The target is ribosomal protein uL11 from Rickettsia massiliae, a component of the large ribosomal subunit.

The target sequence, which may cover only part of the protein, is: MSQKAIKGYINLIIPATGATPAPPIGPALGQRKVNIAAFCKDFNDATQGMEKGIPLPTVITVYEDSSFSFKIKTPPASYFLKKYAKITKGSSATKKEAVVGKVTMDDCCEIAKLKMPDLNTKNIEAATKIICGSAASMGLEVVGN

The starting design is a 76-residue minibinder: GPPDDDDENFVMTEEELRLQFQWLRLAEAAARADEGLSDEEREARLAWIRFMFEIVRRTERNTEAHNARERREAQQ

Folding the sequences together gives this model.
Amino acid sequence: MSQKAIKGYINLIIPATGATPAPPIGPALGQRKVNIAAFCKDFNDATQGMEKGIPLPTVITVYEDSSFSFKIKTPPASYFLKKYAKITKGSSATKKEAVVGKVTMDDCCEIAKLKMPDLNTKNIEAATKIICGSAASMGLEVVGN
Amino acid sequence: GPPDDDDENFVMTEEELRLQFQWLRLAEAAARADEGLSDEEREARLAWIRFMFEIVRRTERNTEAHNARERREAQQ
Repeated sequence: MSQKAIKGYINLIIPATGATPAPPIGPALGQRKVNIAAFCKDFNDATQGMEKGIPLPTVITVYEDSSFSFKIKTPPASYFLKKYAKITKGSSATKKEAVVGKVTMDDCCEIAKLKMPDLNTKNIEAATKIICGSAASMGLEVVGN
Repeated sequence: GPPDDDDENFVMTEEELRLQFQWLRLAEAAARADEGLSDEEREARLAWIRFMFEIVRRTERNTEAHNARERREAQQ
């Protein structure tokens, strides 16, 4: 069994089916002499069944021989929360970007179930609280049961 | 060591963050300048870009918090 020596990691947030040689992918991979076109093709193939544009945290492992592997994580909690949320207030005329809206406790529980593989807990109640905290940090009010 | 697999602690280097913000700024400018887009298409693209900005800003804060923890632990 051979174990390739790891040269480093590249962490990027890439939209599903939207990997292109443009920044951030091209420059980030090019600095490490990784085959950019090969990564974009493999990433887009791997995400072909997903809704276009879903932001995916992606960990790219670069090996000493300039080959790569990658792991696609579940979308960020904020993506799911924005999708479930009822937005009740628009942005201000300044650069204030707080999202003001509502999600239900049931929505947070559903999101917690979807994100469980990437959360550091197996307890659905603890996972739900993590999601509720993310909602609060986005300016979302958690309502109802 | 390898990046943290915990989704809520996904972090990026300063260069990775710089490239992500650079792309989003260029995408925003292109959407505003593209006369071929309908108003609805333009707003949808801008809304998606604003959302991506929020995600990357949150990752930046997570990275800053992660780095602060690393400095404290290294001082033990």

The site on the target includes a strand running from Y9 to I13, a proline-rich stretch around P23, P24 and P27, and neighboring strand residues from G53 to V59. It continues past K73 and P76 to a helix carrying S78, Y79 and K82, and on toward K115 and N120. The binder meets this surface with an acidic N-terminal loop and two helices. All structures here are computed, and effects on binding are judged from a model of the interface rather than measured.

What does D4->E do in the binder's N-terminal loop? Predicted binding is about the same, and the starting design stays. The backbone of D4 forms a hydrogen bond with the target's K73, whereas the longer glutamate rests against the target's N120. Binder P3 also loses contact with target Y9, and binder I55 with target I13, at no evident net cost.

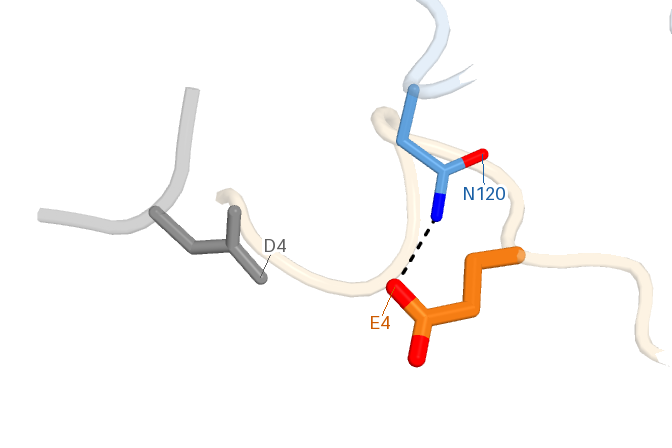
D4->E beside target N120, with the old binder laid onto the new pose; in the close-ups the old side chain is gray, the new one orange and the target's residues blue. Only one of the repeated predictions is pictured each time, with dashes for its possible hydrogen bonds; the text follows the consensus of the predictions, so the two can differ.

How does W23->L fare in the first helix? This variant is predicted to bind worse. Tryptophan and leucine both lie against the target's P23 and P24, so the immediate partners are unchanged. Farther away, binder P3 leaves target Y9 and the D4 backbone loses its bond to target K73. Leucine may fit the proline rings differently from a flat aromatic side chain, but the contacts do not settle the cause.

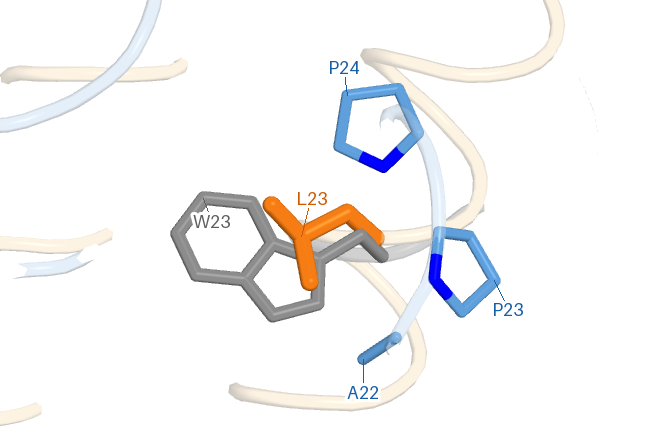
W23->L with target A22, P23 and P24.

What follows from M52->I in the second helix? The modelled interface deteriorates. Methionine only grazes the target's I13 and P55, while isoleucine sits more fully against P55. However, the binder shifts on the target, and its loop loses the contact of P3 with Y9, the backbone bond of D4 to K73 and the salt bridge of D7 to K115. A side chain that branches close to the backbone may be harder to accommodate here than flexible methionine.

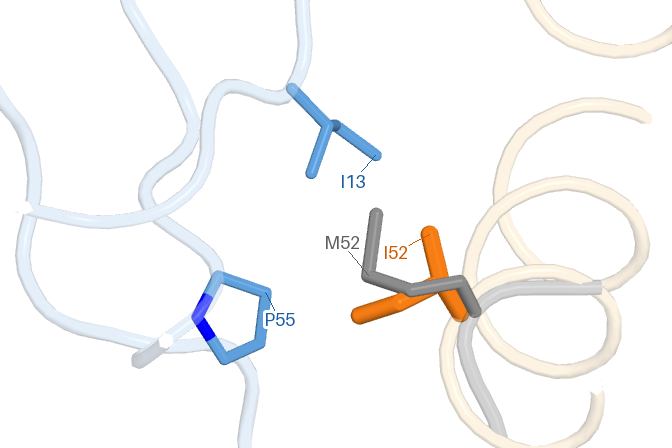
M52->I with target I13 and P55.

What about E8->P, back in the loop? The variant comes out ahead in the prediction and becomes the best design so far, so P8 is carried forward. Glutamate only brushes the target's I130, whereas proline nestles against the target's N120. Proline restricts the backbone and removes a charge from a very acidic stretch, either of which could help the loop settle. The same P3, D4 and D7 contacts disappear as with M52->I, so losing them need not be harmful in itself.

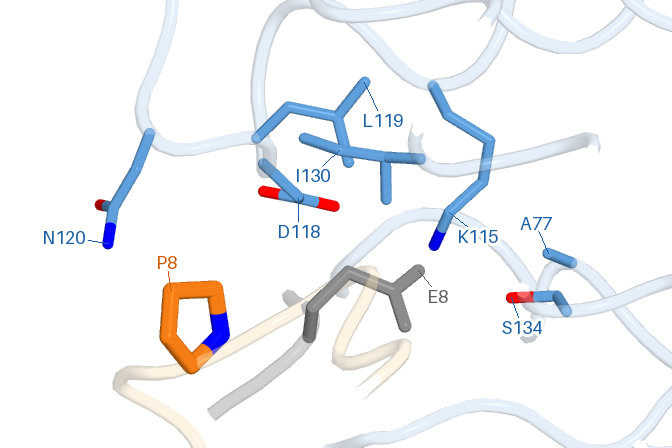
E8->P with nearby target residues, including K115, D118, N120 and I130.

How does the first helix respond to E16->P? Predicted binding is far weaker than for the best design so far. E16 lies along the target's I10, N11 and L12 and forms a hydrogen bond with the backbone of N11. Proline cannot make that side-chain bond and keeps only a faint touch on N11 and L12. Losing a polar anchor on the strand is a likely cause, and proline may also strain the helix.

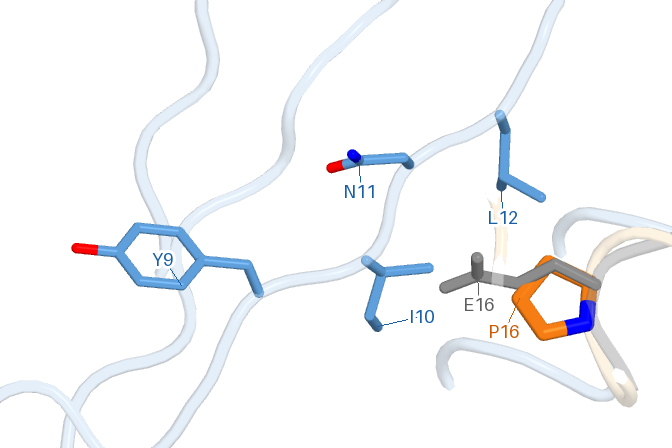
E16->P with target Y9, I10, N11 and L12.

What happens with M12->D, just before the first helix? The edit is predicted to weaken binding greatly. M12 lies against the target's N11, L12 and I13, but with aspartate the model finds no reliable placement for the binder, so there are no new contacts to interpret. A short, charged side chain is plausibly a poor substitute for methionine along this largely hydrophobic stretch.

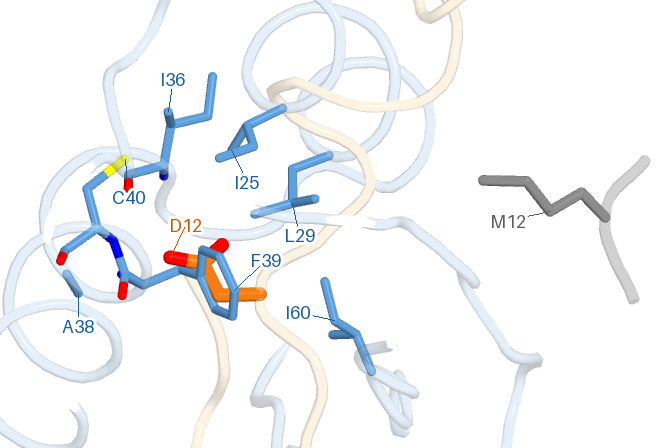
M12->D, with the variant laid onto the earlier design's pose, and target residues including I25, L29, I36 and F39.

Where does F51->M, in the second helix, leave the design? The modelled interface is about as good as before, and the edit is not kept. Phenylalanine rests on the target's S78, Y79 and K82. Methionine retains Y79 and reaches the target's P55 in place of the other partners, which suggests that a flexible hydrophobic chain can stand in for the ring.

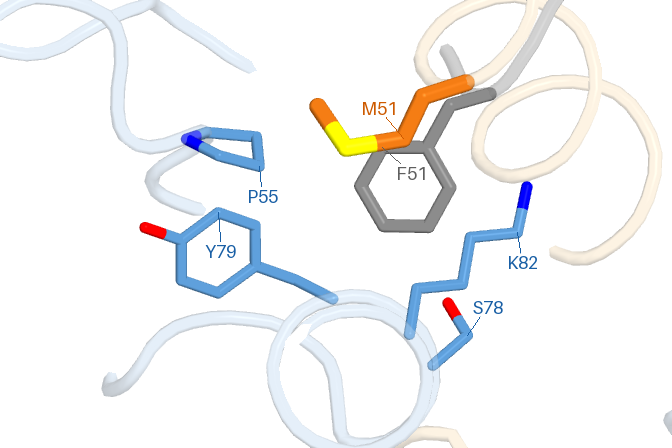
F51->M with target P55, S78, Y79 and K82.

What is the effect of R58->F, farther along that helix? It comes out behind in the prediction. Arginine forms a hydrogen bond with the target's S137, while phenylalanine presses against S78, S137 and M138 without such a bond. Binder E54 gains a salt bridge to target K82 and binder T59 meets target I13, although binder F51 loses target S78. The added contacts apparently do not make up for replacing a long polar side chain beside a serine.

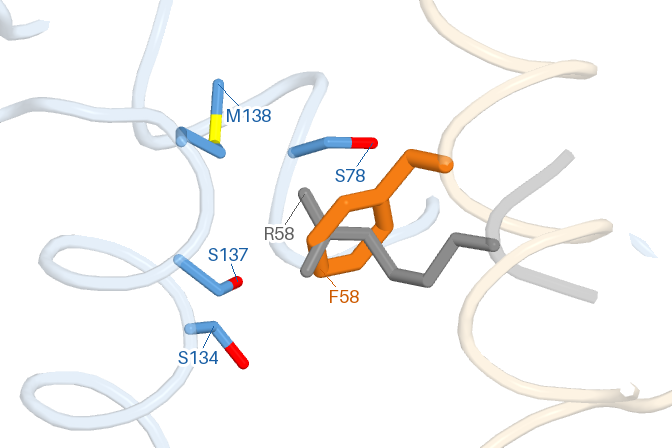
R58->F with target S78, S134, S137 and M138.

What comes of A47->S, also in the second helix? Predicted binding is essentially unchanged, so alanine stays. Neither residue has a consistent contact with the target, and the added hydroxyl group probably has little to act on at the interface.

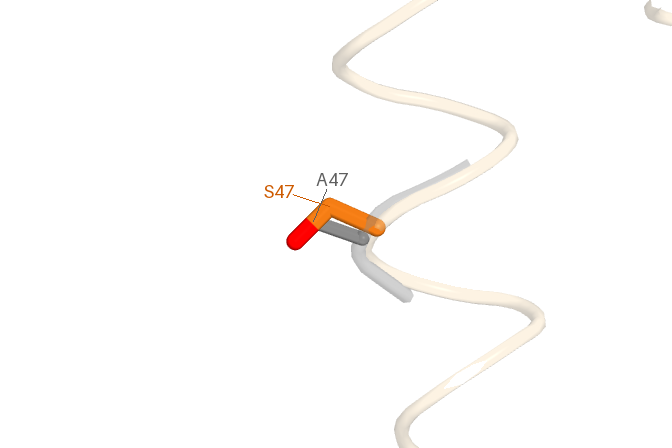
A47->S, with no target residue close enough to be drawn.

What does E16->W do in the first helix? The variant is predicted to bind far worse. Where glutamate follows the target's I10 to L12 and bonds to the N11 backbone, tryptophan leaves the model without a dependable binding arrangement. Proline and tryptophan differ greatly in shape, yet neither can accept a hydrogen bond through its side chain as glutamate does. Their shared outcome suggests that this position needs glutamate's reach and polar tip.

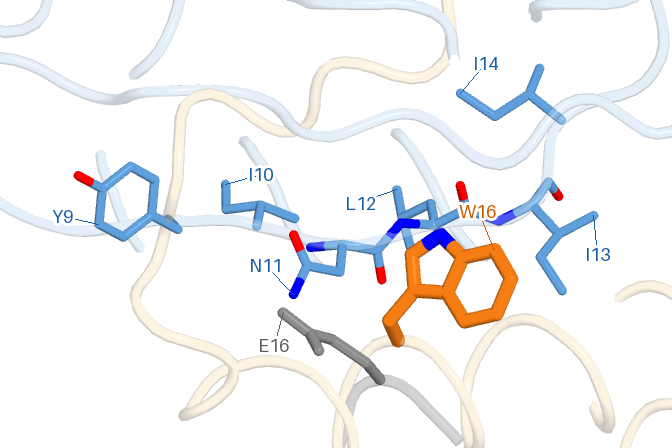
E16->W, with the variant laid onto the earlier design's pose, and target residues Y9 through I14.

How does M52->Q compare in the second helix? Predicted binding is weaker. In the best design so far, M52 rests on the target's P55, and glutamine makes no lasting contact with the target. Its length resembles that of methionine, but its polar amide is probably less suited to a proline ring. Taken with the isoleucine variant, this points to a preference for a side chain that is both hydrophobic and flexible.

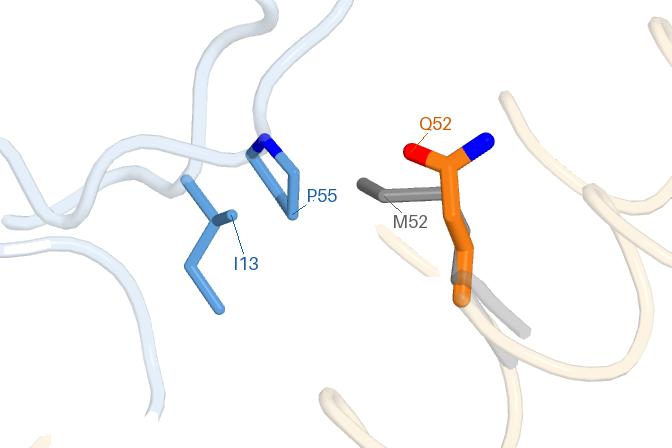
M52->Q with target I13 and P55.

What happens when the loop carries F10->S? The modelled interface deteriorates sharply. F10 spans the target's N11, L12 and I13 on one strand and P57 and V59 on another. Serine holds none of these contacts, and the neighboring binder residue V11 loses its backbone hydrogen bond to target N11. The ring therefore seems both to cover a hydrophobic patch and to hold the binder's backbone against the strand.

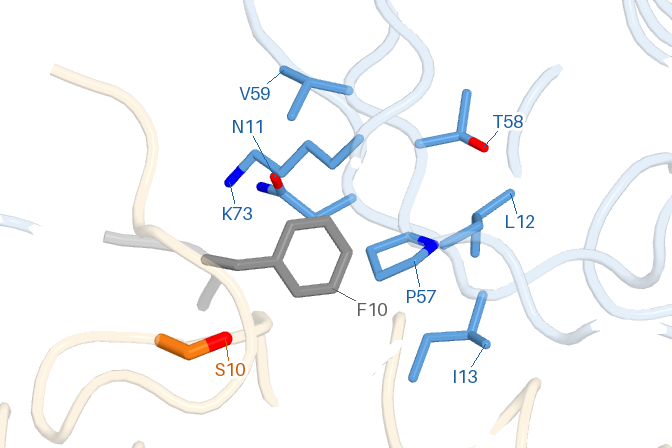
F10->S with target residues including N11, L12, I13, P57 and V59.

How does R58->V turn out in the second helix? This edit is predicted to weaken binding. Arginine's hydrogen bond to the target's S137 goes, and the short valine finds no stable partner, although binder F51 gains contact with target P55. Both a large and a small hydrophobic replacement now fall behind in the prediction, consistent with a benefit from arginine's long, polar side chain.

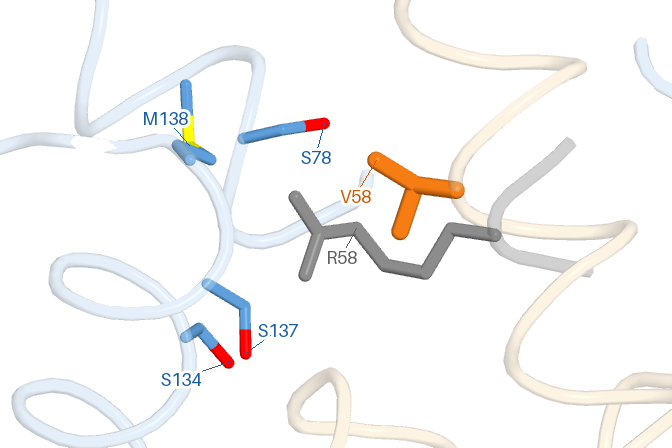
R58->V with target S78, S134, S137 and M138.

What does D5->F bring to the loop? The variant is predicted to bind worse. In the best design so far, D5 only skims the target's I130, and phenylalanine likewise only skims S134, while binder D6 gains contact with target P76. These small changes do not explain the result, though the ring evidently finds no pocket to fill.

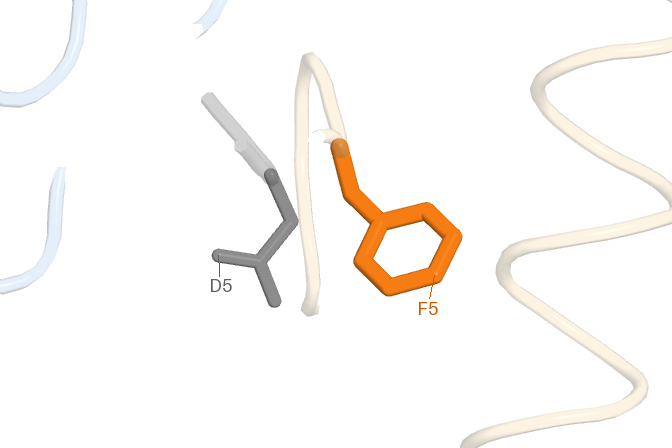
D5->F, with no target residue close enough to be drawn.

And L19->M, in the first helix? It comes out roughly level in the prediction and is not adopted. Leucine and methionine both cover the target's P24, P27 and A28, a nonpolar patch that seems to accept either shape. Binder E15 loses its hydrogen bond to target Q31 with little apparent consequence.

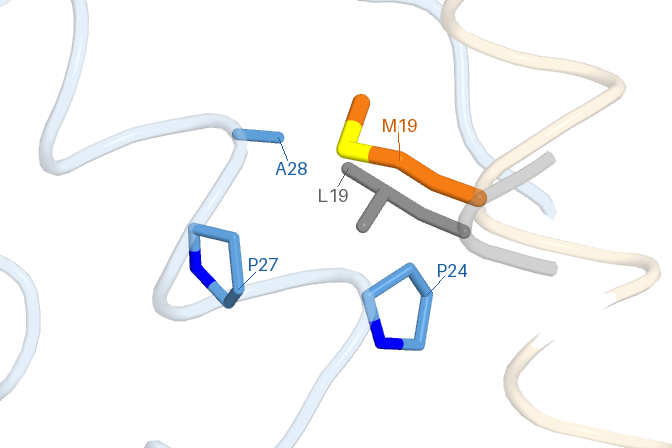
L19->M with target P24, P27 and A28.

What results from D4->P near the N-terminus? Predicted binding is weaker. In the design carrying P8, D4 lies against the target's G133, bonds through its backbone to S134 and forms a hydrogen bond with S137. Proline only brushes these residues, and it has neither a backbone NH nor a polar side chain, which probably accounts for the loss. The earlier neutral edit to glutamate kept both features, although the loop then had different partners.

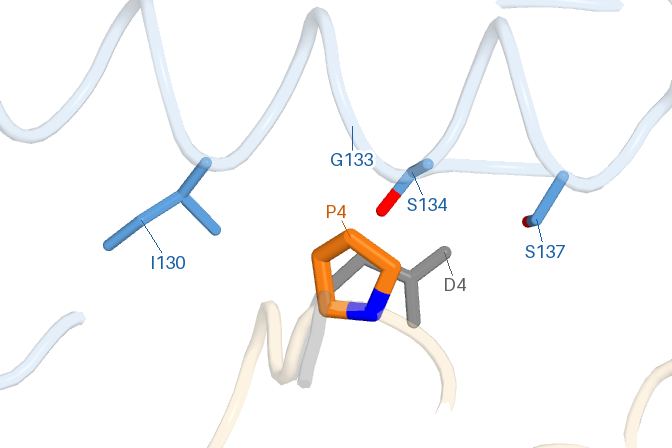
D4->P with target I130, G133, S134 and S137.

How does Q20->E play out in the first helix? The variant falls far behind in the prediction. Q20 sits against the target's L12 and P24 and forms a hydrogen bond with the backbone of I13. With glutamate, the model cannot place the binder with confidence. The two side chains are nearly the same shape, but glutamate is charged and lacks the amide's hydrogen-bond donor. It may therefore be unable to satisfy the target backbone while paying a price for burying its charge.

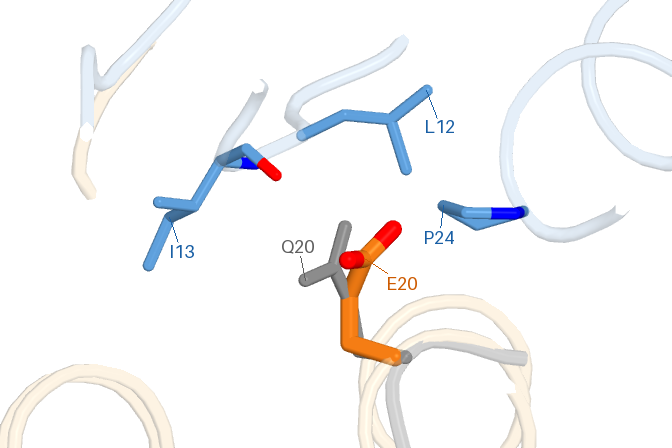
Q20->E, with the variant laid onto the earlier design's pose, and target L12, I13 and P24.

What does W23->G do in the same helix? The edit is predicted to strengthen binding, and the variant carrying P8 and G23 becomes the best design so far. Tryptophan lies against the target's P15, P23 and P24, whereas glycine hardly reaches P23. Binder L26, about a helical turn away, now settles onto target P23. Removing the side chain may let the helix approach the prolines differently, in a way that leucine at position 23 does not. That remains an inference, especially as leucine was tried before P8 was present.

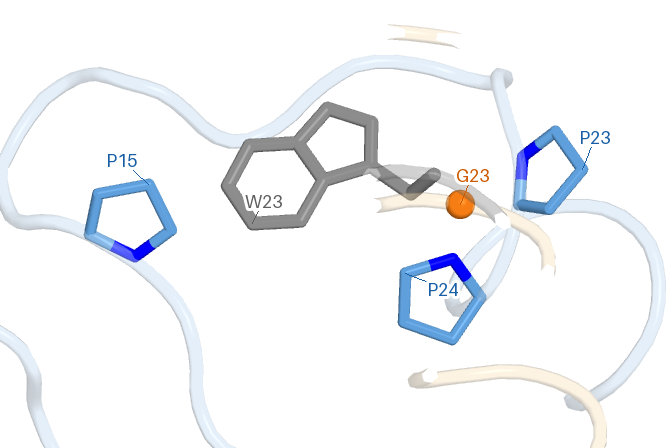
W23->G with target P15, P23 and P24.

How does F51->M fare alongside P8 and G23? Predicted binding is again about the same, and phenylalanine stays. As before, the ring's contacts with the target's S78, Y79 and K82 give way to methionine's contacts with P55 and Y79. Binder R58 also gains a hydrogen bond to target S137, without a clear overall benefit. The repeated result supports some freedom in hydrophobic shape at position 51.

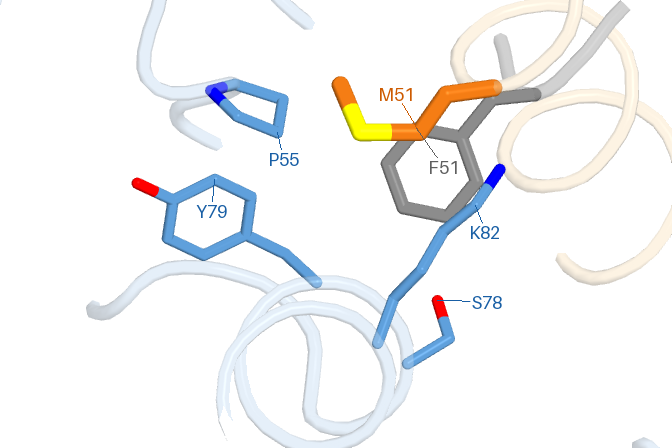
F51->M with target P55, S78, Y79 and K82.

The best design overall carries E8->P + W23->G. It is predicted to bind better than the starting design, and its interface is modelled with confidence.

Its sequence is: GPPDDDDPNFVMTEEELRLQFQGLRLAEAAARADEGLSDEEREARLAWIRFMFEIVRRTERNTEAHNARERREAQQ

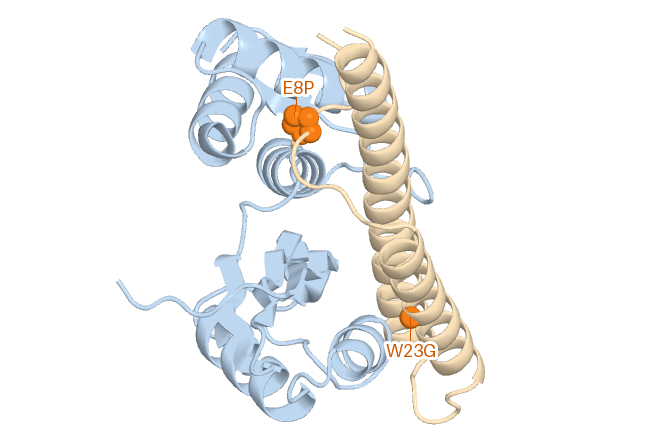
The whole final complex, with the target pale blue, the binder pale orange and the side chains that differ from the start shown as orange spheres.

The predictions favor, above all, a binder that fits closely along the target's strand from I10 to I13. Binder F10 supplies a large hydrophobic ring reaching across to target P57 and V59, and M12 adds a nonpolar chain beside it. Glutamate at 16 and neutral glutamine at 20 bond to the backbone of target N11 and I13. Every replacement tried at these positions brings a large predicted loss, so avoid small polar or charged residues at 10 and 12, proline or tryptophan at 16, and a negative charge at 20.

Around that core, the predictions favor leucine or methionine at binder position 19 against target P24, P27 and A28, and glycine at 23, with L26 meeting target P23. In the second helix, phenylalanine or methionine suits position 51 beside target Y79, and methionine is preferred to isoleucine or glutamine at 52 beside target P55. Binder W48 and I55 also contact this region but are untested.

At the edges, the predictions favor proline at binder position 8 beside target N120. They also favor keeping positions 4, 5 and 58 polar, although the contacts there vary between designs. Avoid proline at 4, phenylalanine at 5 and hydrophobic replacements at 58, where even added contact with the target does not improve predicted binding.